Q: Which surface of this actinomycete ABM domain-containing protein does the nanobody cover?

Target: MAAAIFEAALSAEQAAKLARLMEEGRSTRPAGVLTVALLYDGDRGQLVAIWKSRDALEQYVSETEVPRGRELMRKVGVEPTMTIVDVLDLG

Starting nanobody: EVQLVESGGGLVQAGGSLRLSCAASGRGFSNFDEGWFRQAPGKERTFVARILGSDGKTYYADSVKGRFTISRDNAKNTVYLQMNSLKPEDTAIYYCAASAPDGNGYVYEYWGQGTQVTVSS

A model of the two together, with the target as the first chain:
């Protein structure tokens, strides 16, 4: 398993709008996504997508000029950083 | 600044082969992820192949698996796309693209001007 993490500074209004967009698009998530979380600490937001495998995630990123998480954050007015990390355990 | 220049396009009969080259110039062009995209007339640009800078792992669109092979020659700063068993539906402008390996490395930041591949039946 692997995770894509999109991170940016978000206002409370931007975070709320992002959460609404994620709920609205839940049925159209890319194949291979197991679960998605939006984390927010009052200043920074992290959109974390857990994928069934690193190969599936890397294939999706290769096929897509603008990954879904970047697209969504741009809709609320921010440009995120994106990283890919291994998921060693998911309880 | 990084510049990408594609070459090797042309007219070829169906079933034939071509090798495209993407020569990179500019500072520090090592460990970049590189890929090929193509655009047929009137259609959106679509993914063809990618090679990772970190470990050389490759990814392909389903439509080209088994026929196309992406490779890299780091000594020449050149990425190749070997295209075998070409079909008329492979006709397109082929673009080379590159991204840095850091946190913004999943954005294709650099694009070539493209090279035409035409496959006649």

A: It covers a largely acidic helix and loop, from target Asp55 to Glu65, and reaches target Arg70 and the strand residues Met82 and Ile84. Numbering is sequential along each chain, rather than by an antibody scheme. None of these binders has been made or assayed; structures and binding effects alike are computed.

Q: What verdict would you give Ser54→Asp/Pro101→Val/Val107→Asp in the nanobody?

A: Very unfavourable; predicted binding falls far below the start, our first working design. In CDR3, Val107 rests against target Arg70, while Pro101, like Ser54 in CDR2, has no steady contact. Aspartate might seem to suit arginine, but the mutant has no reliable pose to explain the loss.

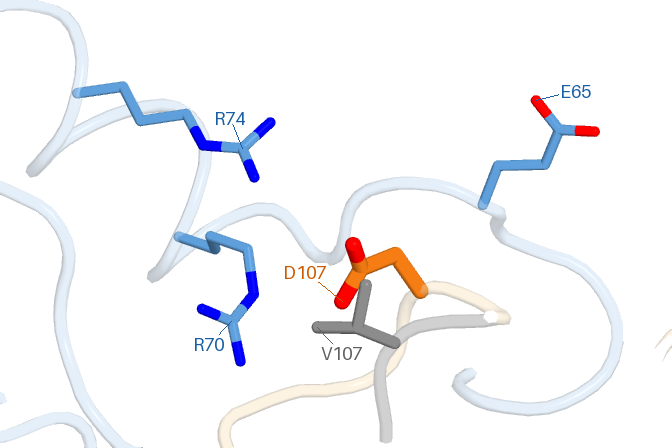
Val107→Asp overlaid on the earlier pose near target Glu65, Arg70 and Arg74, with old side chains gray, new ones orange and target residues blue. In every panel, a dashed line is a polar contact in that particular model; the text goes by what most predictions agree on, which may be fewer bonds.

Q: How does Tyr59→Lys/Val107→Gln affect binding strength?

A: Predicted strength decreases sharply, and the pose is uncertain. Tyr59 in CDR2 hydrogen-bonds to target Asp55 and lies against Glu58 and Gln59. Lysine matches their net charge but lacks the flat ring, and the Val107 contact may suffer too.

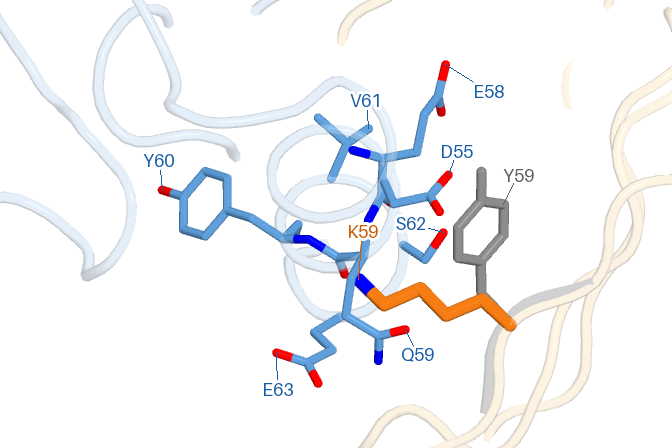
Tyr59→Lys overlaid on the earlier pose, beside target Asp55, Glu58 and Gln59.

Q: Would Asn104→Gly/Val107→Glu disrupt binding?

A: No, it enhances predicted binding and becomes the working design. Glu107 keeps valine's contact with target Arg70, adds one with Val66, and forms salt bridges to Arg70 and Arg74. These plausibly outweigh repulsion from target Glu79. CDR3 position 104 goes from brushing target Pro80 and Thr81 to brushing Arg70.

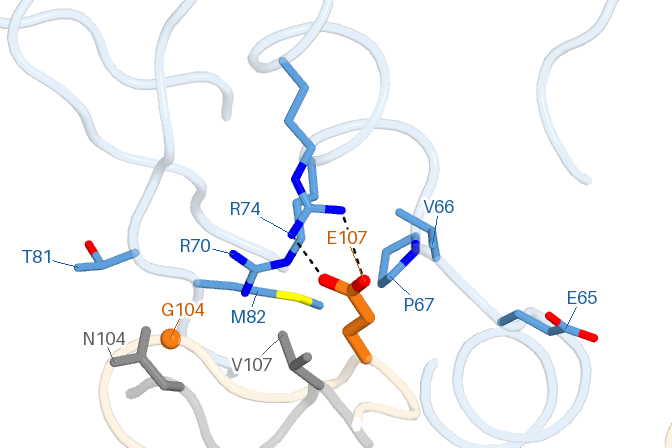
Val107→Glu/Asn104→Gly with target Val66, Arg70, Arg74 and Thr81.

Q: Should Arg50→Ser/Tyr59→Trp/Tyr106→Val be avoided?

A: Yes, modelled binding drops steeply, with no dependable pose. Arg50 in CDR2 hydrogen-bonds to target Ser62, and Tyr106 in CDR3 covers the hydrophobic target residues Val61, Met82 and Ile84. Both replacements are much shorter, while Trp59 lacks the hydroxyl that meets target Asp55.

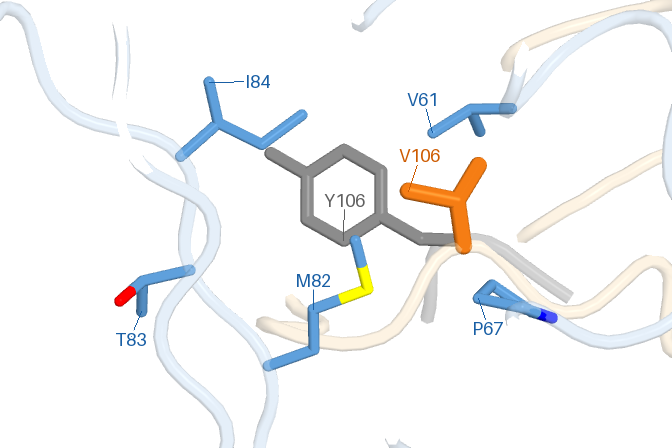
Tyr106→Val overlaid on the earlier pose, near target Val61, Met82 and Ile84.

Q: Arg50→Lys/Tyr108→Leu would impair recognition. True?

A: True, recognition is predicted to be badly impaired, and docking is uncertain. Tyr108 in CDR3 lies along target Ser62, Thr64 and Glu65 and hydrogen-bonds to the Ser62 backbone, which leucine's side chain cannot do. Lysine keeps the charge of Arg50 but loses its broad hydrogen-bonding tip.

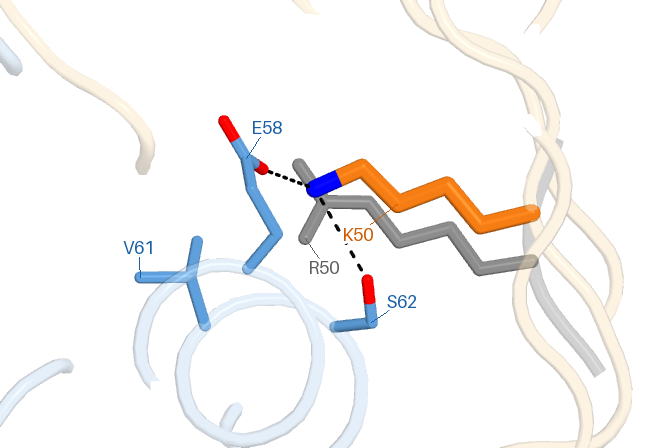
Arg50→Lys beside target Glu58, Val61 and Ser62.

Q: Is Leu52→Tyr/Lys57→Tyr/Tyr59→Ala bad news for binding?

A: Yes, predicted binding suffers greatly, and no clear pose emerges. In CDR2, Leu52 only grazes target Glu58, but Lys57 forms a salt bridge with target Asp55 and Tyr59 hydrogen-bonds to it. Removing both partners of that aspartate is a plausible cause.

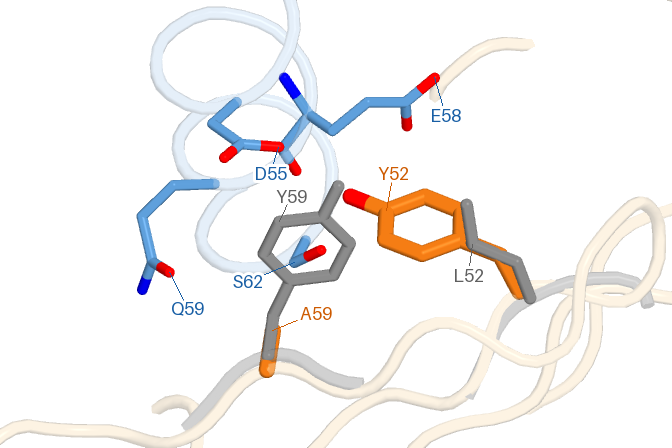
Tyr59→Ala/Leu52→Tyr overlaid on the earlier pose, by target Asp55, Glu58 and Gln59.

Q: What is your verdict on Leu52→Ile/Tyr106→Phe/Glu107→Asp?

A: Unfavourable; computed binding goes down and the pose becomes doubtful. Ile52 and Phe106 are conservative swaps, at a marginal contact and the hydrophobic patch respectively. Aspartate, one carbon shorter than Glu107, may reach target Arg70 and Arg74 less well, though nothing isolates that effect.

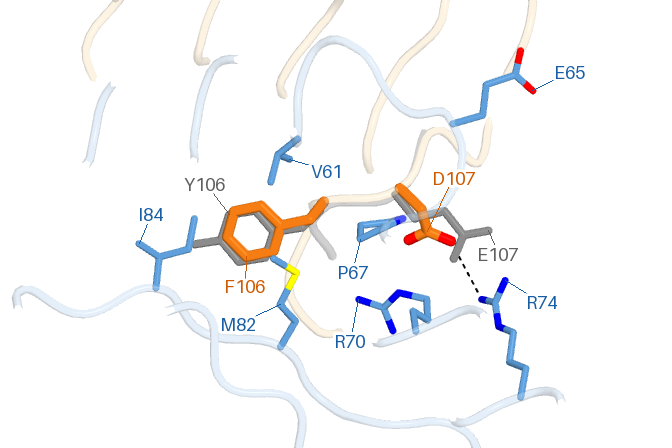
Glu107→Asp/Tyr106→Phe with target Arg70, Arg74, Met82 and Ile84.

Q: What is the impact of Gly103→Phe/Gly105→Leu/Tyr108→Ser?

A: Predicted binding decreases heavily, without a trustworthy pose. Gly103 skims target Thr81, and the Gly105 backbone hydrogen-bonds to target Arg70. Two bulky side chains could reshape CDR3, while serine gives up the ring lying along the target's Glu65 loop.

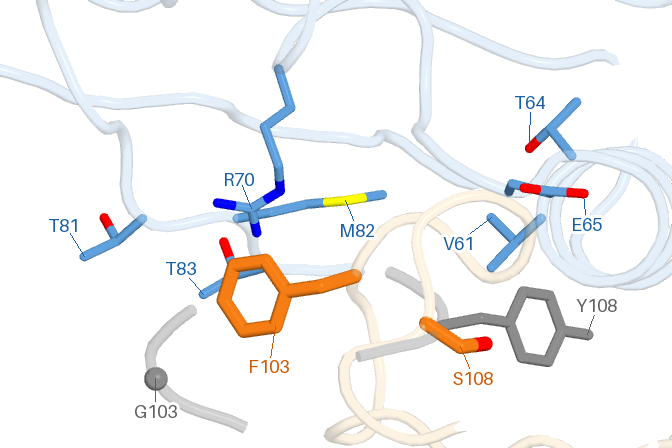
Tyr108→Ser/Gly103→Phe overlaid on the earlier pose, near target Thr64, Glu65 and Thr81.

Q: Would Glu34→Met/Gly53→Ser disrupt binding?

A: No, predicted binding improves, and both mutations join the working design. Neither position, in CDR1 and CDR2 respectively, touches the target steadily before or after, and binder Arg50 loses a contact with target Val61. The contacts do not explain this gain.

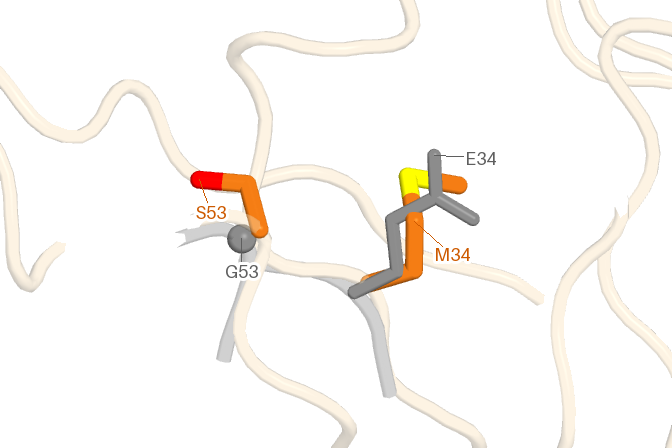
Glu34→Met/Gly53→Ser, with no target residue close enough to draw.

Q: Is Arg50→Tyr/Gly105→Leu/Tyr106→Met one to avoid?

A: Yes, predicted binding drops a long way, and placement is unreliable. Arg50, which touches target Ser62, loses its charge beside an acidic helix. Methionine replaces the ring on target Met82 and Ile84, and leucine may disturb the backbone bond from position 105 to target Arg70.

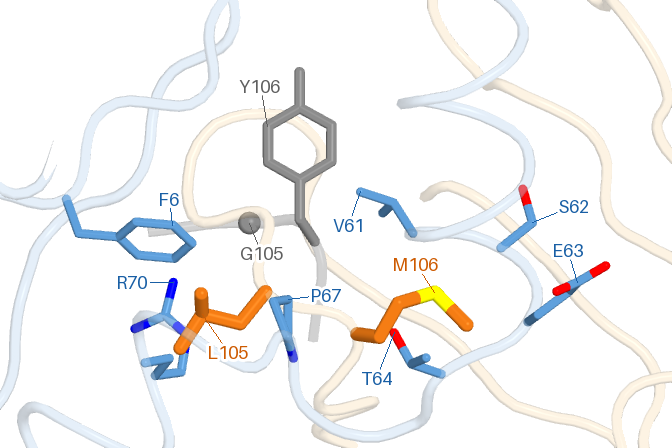
Tyr106→Met/Gly105→Leu overlaid on the earlier pose, near target Val61, Pro67 and Arg70.

Q: True or false: Tyr59→Gly/Glu107→Tyr/Tyr108→Trp would impair recognition?

A: True, modelled recognition is far poorer, with no settled pose. Glycine removes the ring against target Glu58 and Gln59, and Tyr107 cannot form salt bridges with the target arginines. Those losses could mask whatever tryptophan does along the Glu65 loop.

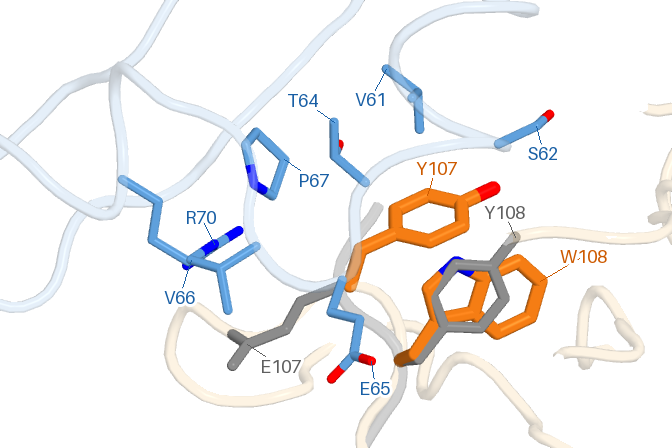
Glu107→Tyr/Tyr108→Trp overlaid on the earlier pose, by target Ser62, Glu65 and Arg70.

Q: Is Phe32→Tyr/Ser99→Leu/Pro101→Val bad news?

A: No, predicted binding rises, making this the working design. Position 32 in CDR1 and position 101 stay off the target, while Leu99 in CDR3 newly brushes target Val61. Binder Arg50 gains a salt bridge and a hydrogen bond with target Glu58, and Tyr59 settles against target Asp55, though Glu107 packs less against target Arg70. The benefit may be indirect.

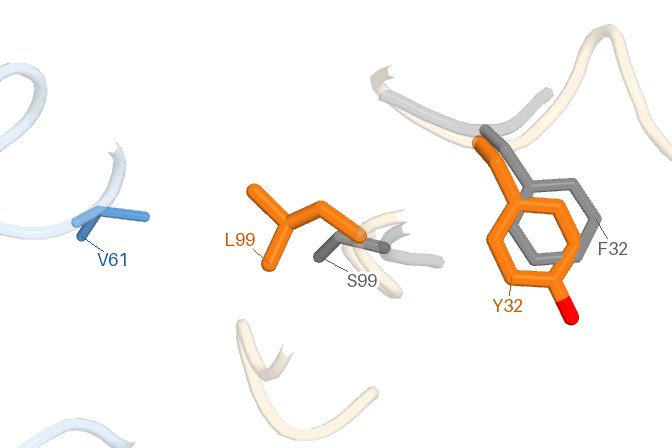
Ser99→Leu/Phe32→Tyr with target Val61.

Q: How would you judge Tyr59→Phe/Gly105→Asn/Tyr108→Asp?

A: Strongly unfavourable; predicted binding goes down and no firm pose remains. Phe59 lacks the hydroxyl that bonds to target Asp55, and Asn105 alters the backbone flexibility beside target Arg70. Asp108 trades the ring on target Ser62 for a negative charge near an acidic loop.

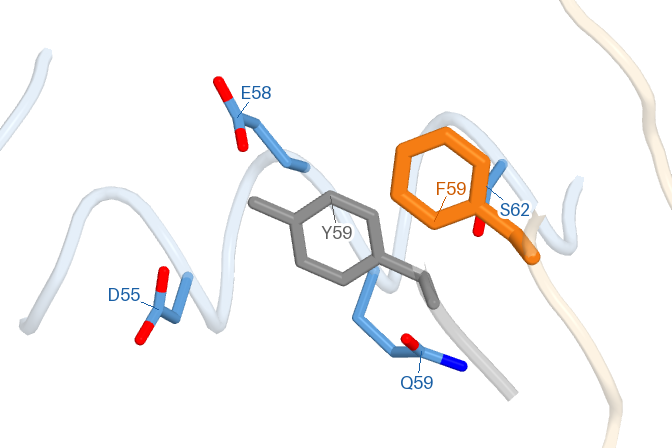
Tyr59→Phe beside target Asp55, Glu58 and Gln59.

Q: What does Ala100→Asp/Gly105→Lys/Tyr108→Trp do to binding strength?

A: Predicted strength increases, and the working design takes all three. Trp108 keeps tyrosine's hold on target Ser62 and adds backbone hydrogen bonds with Val61 and Glu65, also packing against the latter. Lys105 keeps glycine's backbone bond to target Arg70 and now lies against it. This extra contact may offset the lost salt bridge between binder Glu107 and Arg70. CDR3 position 100 still makes no steady contact.

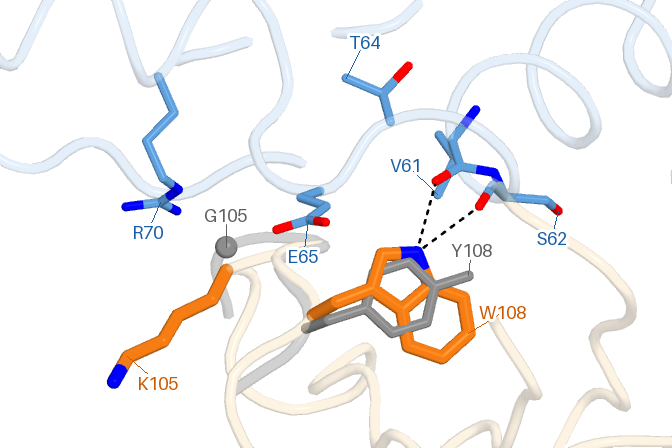
Tyr108→Trp/Gly105→Lys with target Val61, Ser62, Glu65 and Arg70.

Q: Would Arg50→Trp/Trp108→Gln disrupt binding?

A: Yes, predicted binding is severely disrupted, and the pose is unclear. Trp50 cannot replace arginine's salt bridge with target Glu58, and glutamine offers less surface than Trp108. Both positions grip target Ser62, so either loss could matter.

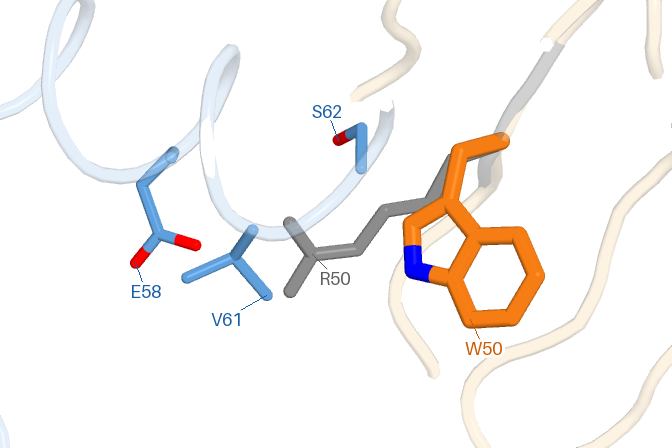
Arg50→Trp overlaid on the earlier pose, by target Glu58, Val61 and Ser62.

Q: Should Gly104→Leu/Tyr106→Glu be avoided?

A: Yes, computed binding drops markedly. Glu106 still touches target Met82 and Ile84, but puts a charge on that hydrophobic patch, near the like-charged target Glu58. Leu104 keeps the backbone bond to target Met82 and gains contact with Thr81, but loses glycine's bond to Arg70. Neighbouring CDR3 contacts also loosen, although binder Glu107 regains its Arg70 salt bridge.

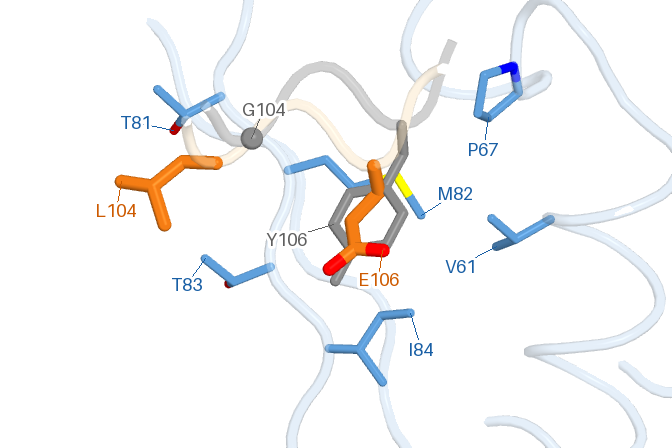
Tyr106→Glu/Gly104→Leu with target Thr81, Met82 and Ile84.

Q: Gly104→Lys/Lys105→Arg/Tyr106→Phe would impair recognition. True?

A: Not true; predicted recognition stays about level, so the working design stands. Phe106 covers target Met82 and Ile84 as tyrosine does, suggesting the hydroxyl is dispensable here. Lys104 retains both backbone bonds and touches target Thr81 and Thr83. Arg105 gains a salt bridge with target Glu79, perhaps offset by repulsion from target Arg70 and Arg74.

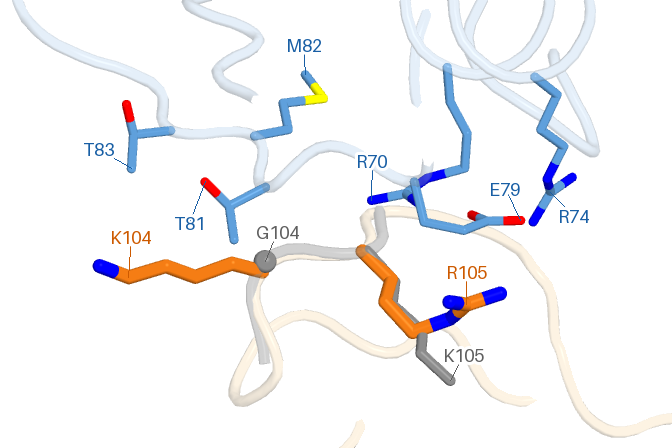
Gly104→Lys/Lys105→Arg with target Arg70, Arg74, Glu79 and Thr81.

Q: Is Arg50→Leu/Tyr106→Arg bad news?

A: Yes, predicted binding suffers badly, with no credible pose. Leucine's side chain cannot reproduce the polar bonds to target Glu58 and Ser62, and arginine puts a charge where a ring covers target Met82 and Ile84.

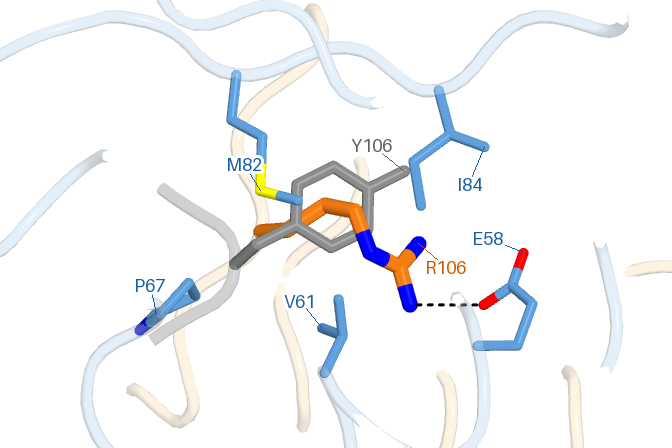
Tyr106→Arg near target Glu58, Met82 and Ile84.

Q: What verdict does Arg50→Leu/Gly104→Ile get?

A: Very unfavourable; predicted binding falls and the pose is unresolved. The Arg50 salt bridge is again removed, and branched isoleucine may strain the backbone where Gly104 bonds to target Arg70 and Met82.

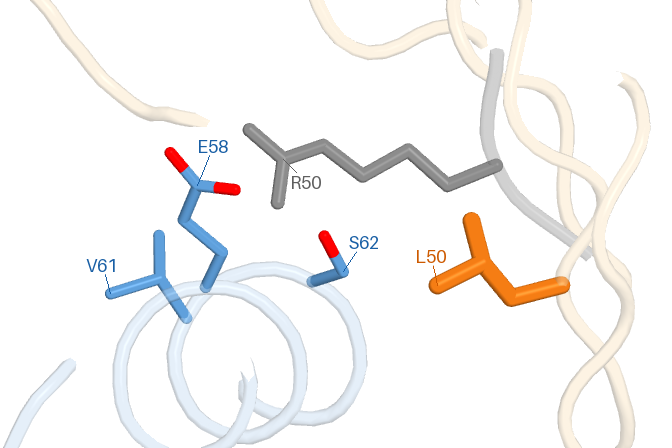
Arg50→Leu beside target Glu58, Val61 and Ser62.

Q: Which design is best overall?

A: The working design completed by Ala100→Asp/Gly105→Lys/Tyr108→Trp. It is predicted to bind far better than the start, with a confidently modelled interface.

Its sequence: EVQLVESGGGLVQAGGSLRLSCAASGRGFSNYDMGWFRQAPGKERTFVARILSSDGKTYYADSVKGRFTISRDNAKNTVYLQMNSLKPEDTAIYYCAALDVDGGKYEWEYWGQGTQVTVSS

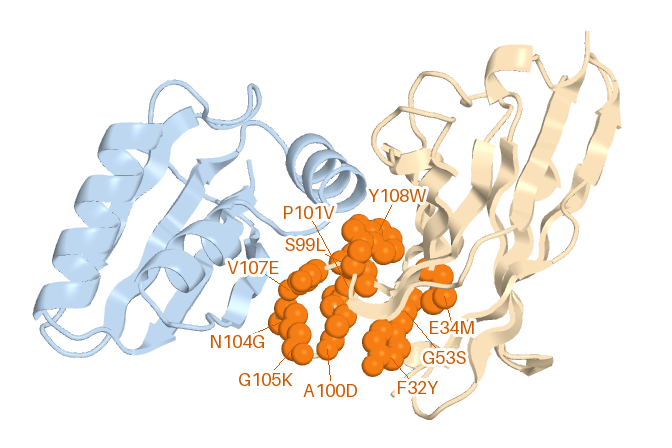
The final complex, with the target pale blue, the binder pale orange and side chains that differ from the start as orange spheres.

Q: What does this target want from a binder?

A: The predictions favour Arg50, Lys57 and Tyr59 against the target's acidic helix, supported by framework Arg45 and Trp111 at target Glu65, and Phe47 at target Ser62 and Glu63. In CDR3 they favour backbone hydrogen bonds from 104 and 105, an aromatic ring at 106 over target Met82 and Ile84, glutamate at 107 facing target Arg74, and a large hydrogen-bonding aromatic at 108. They disfavour replacing Arg50 or Tyr59, putting a charge at 106, and shrinking 107 or 108. Because every mutant combines mutations, each of these preferences remains an inference.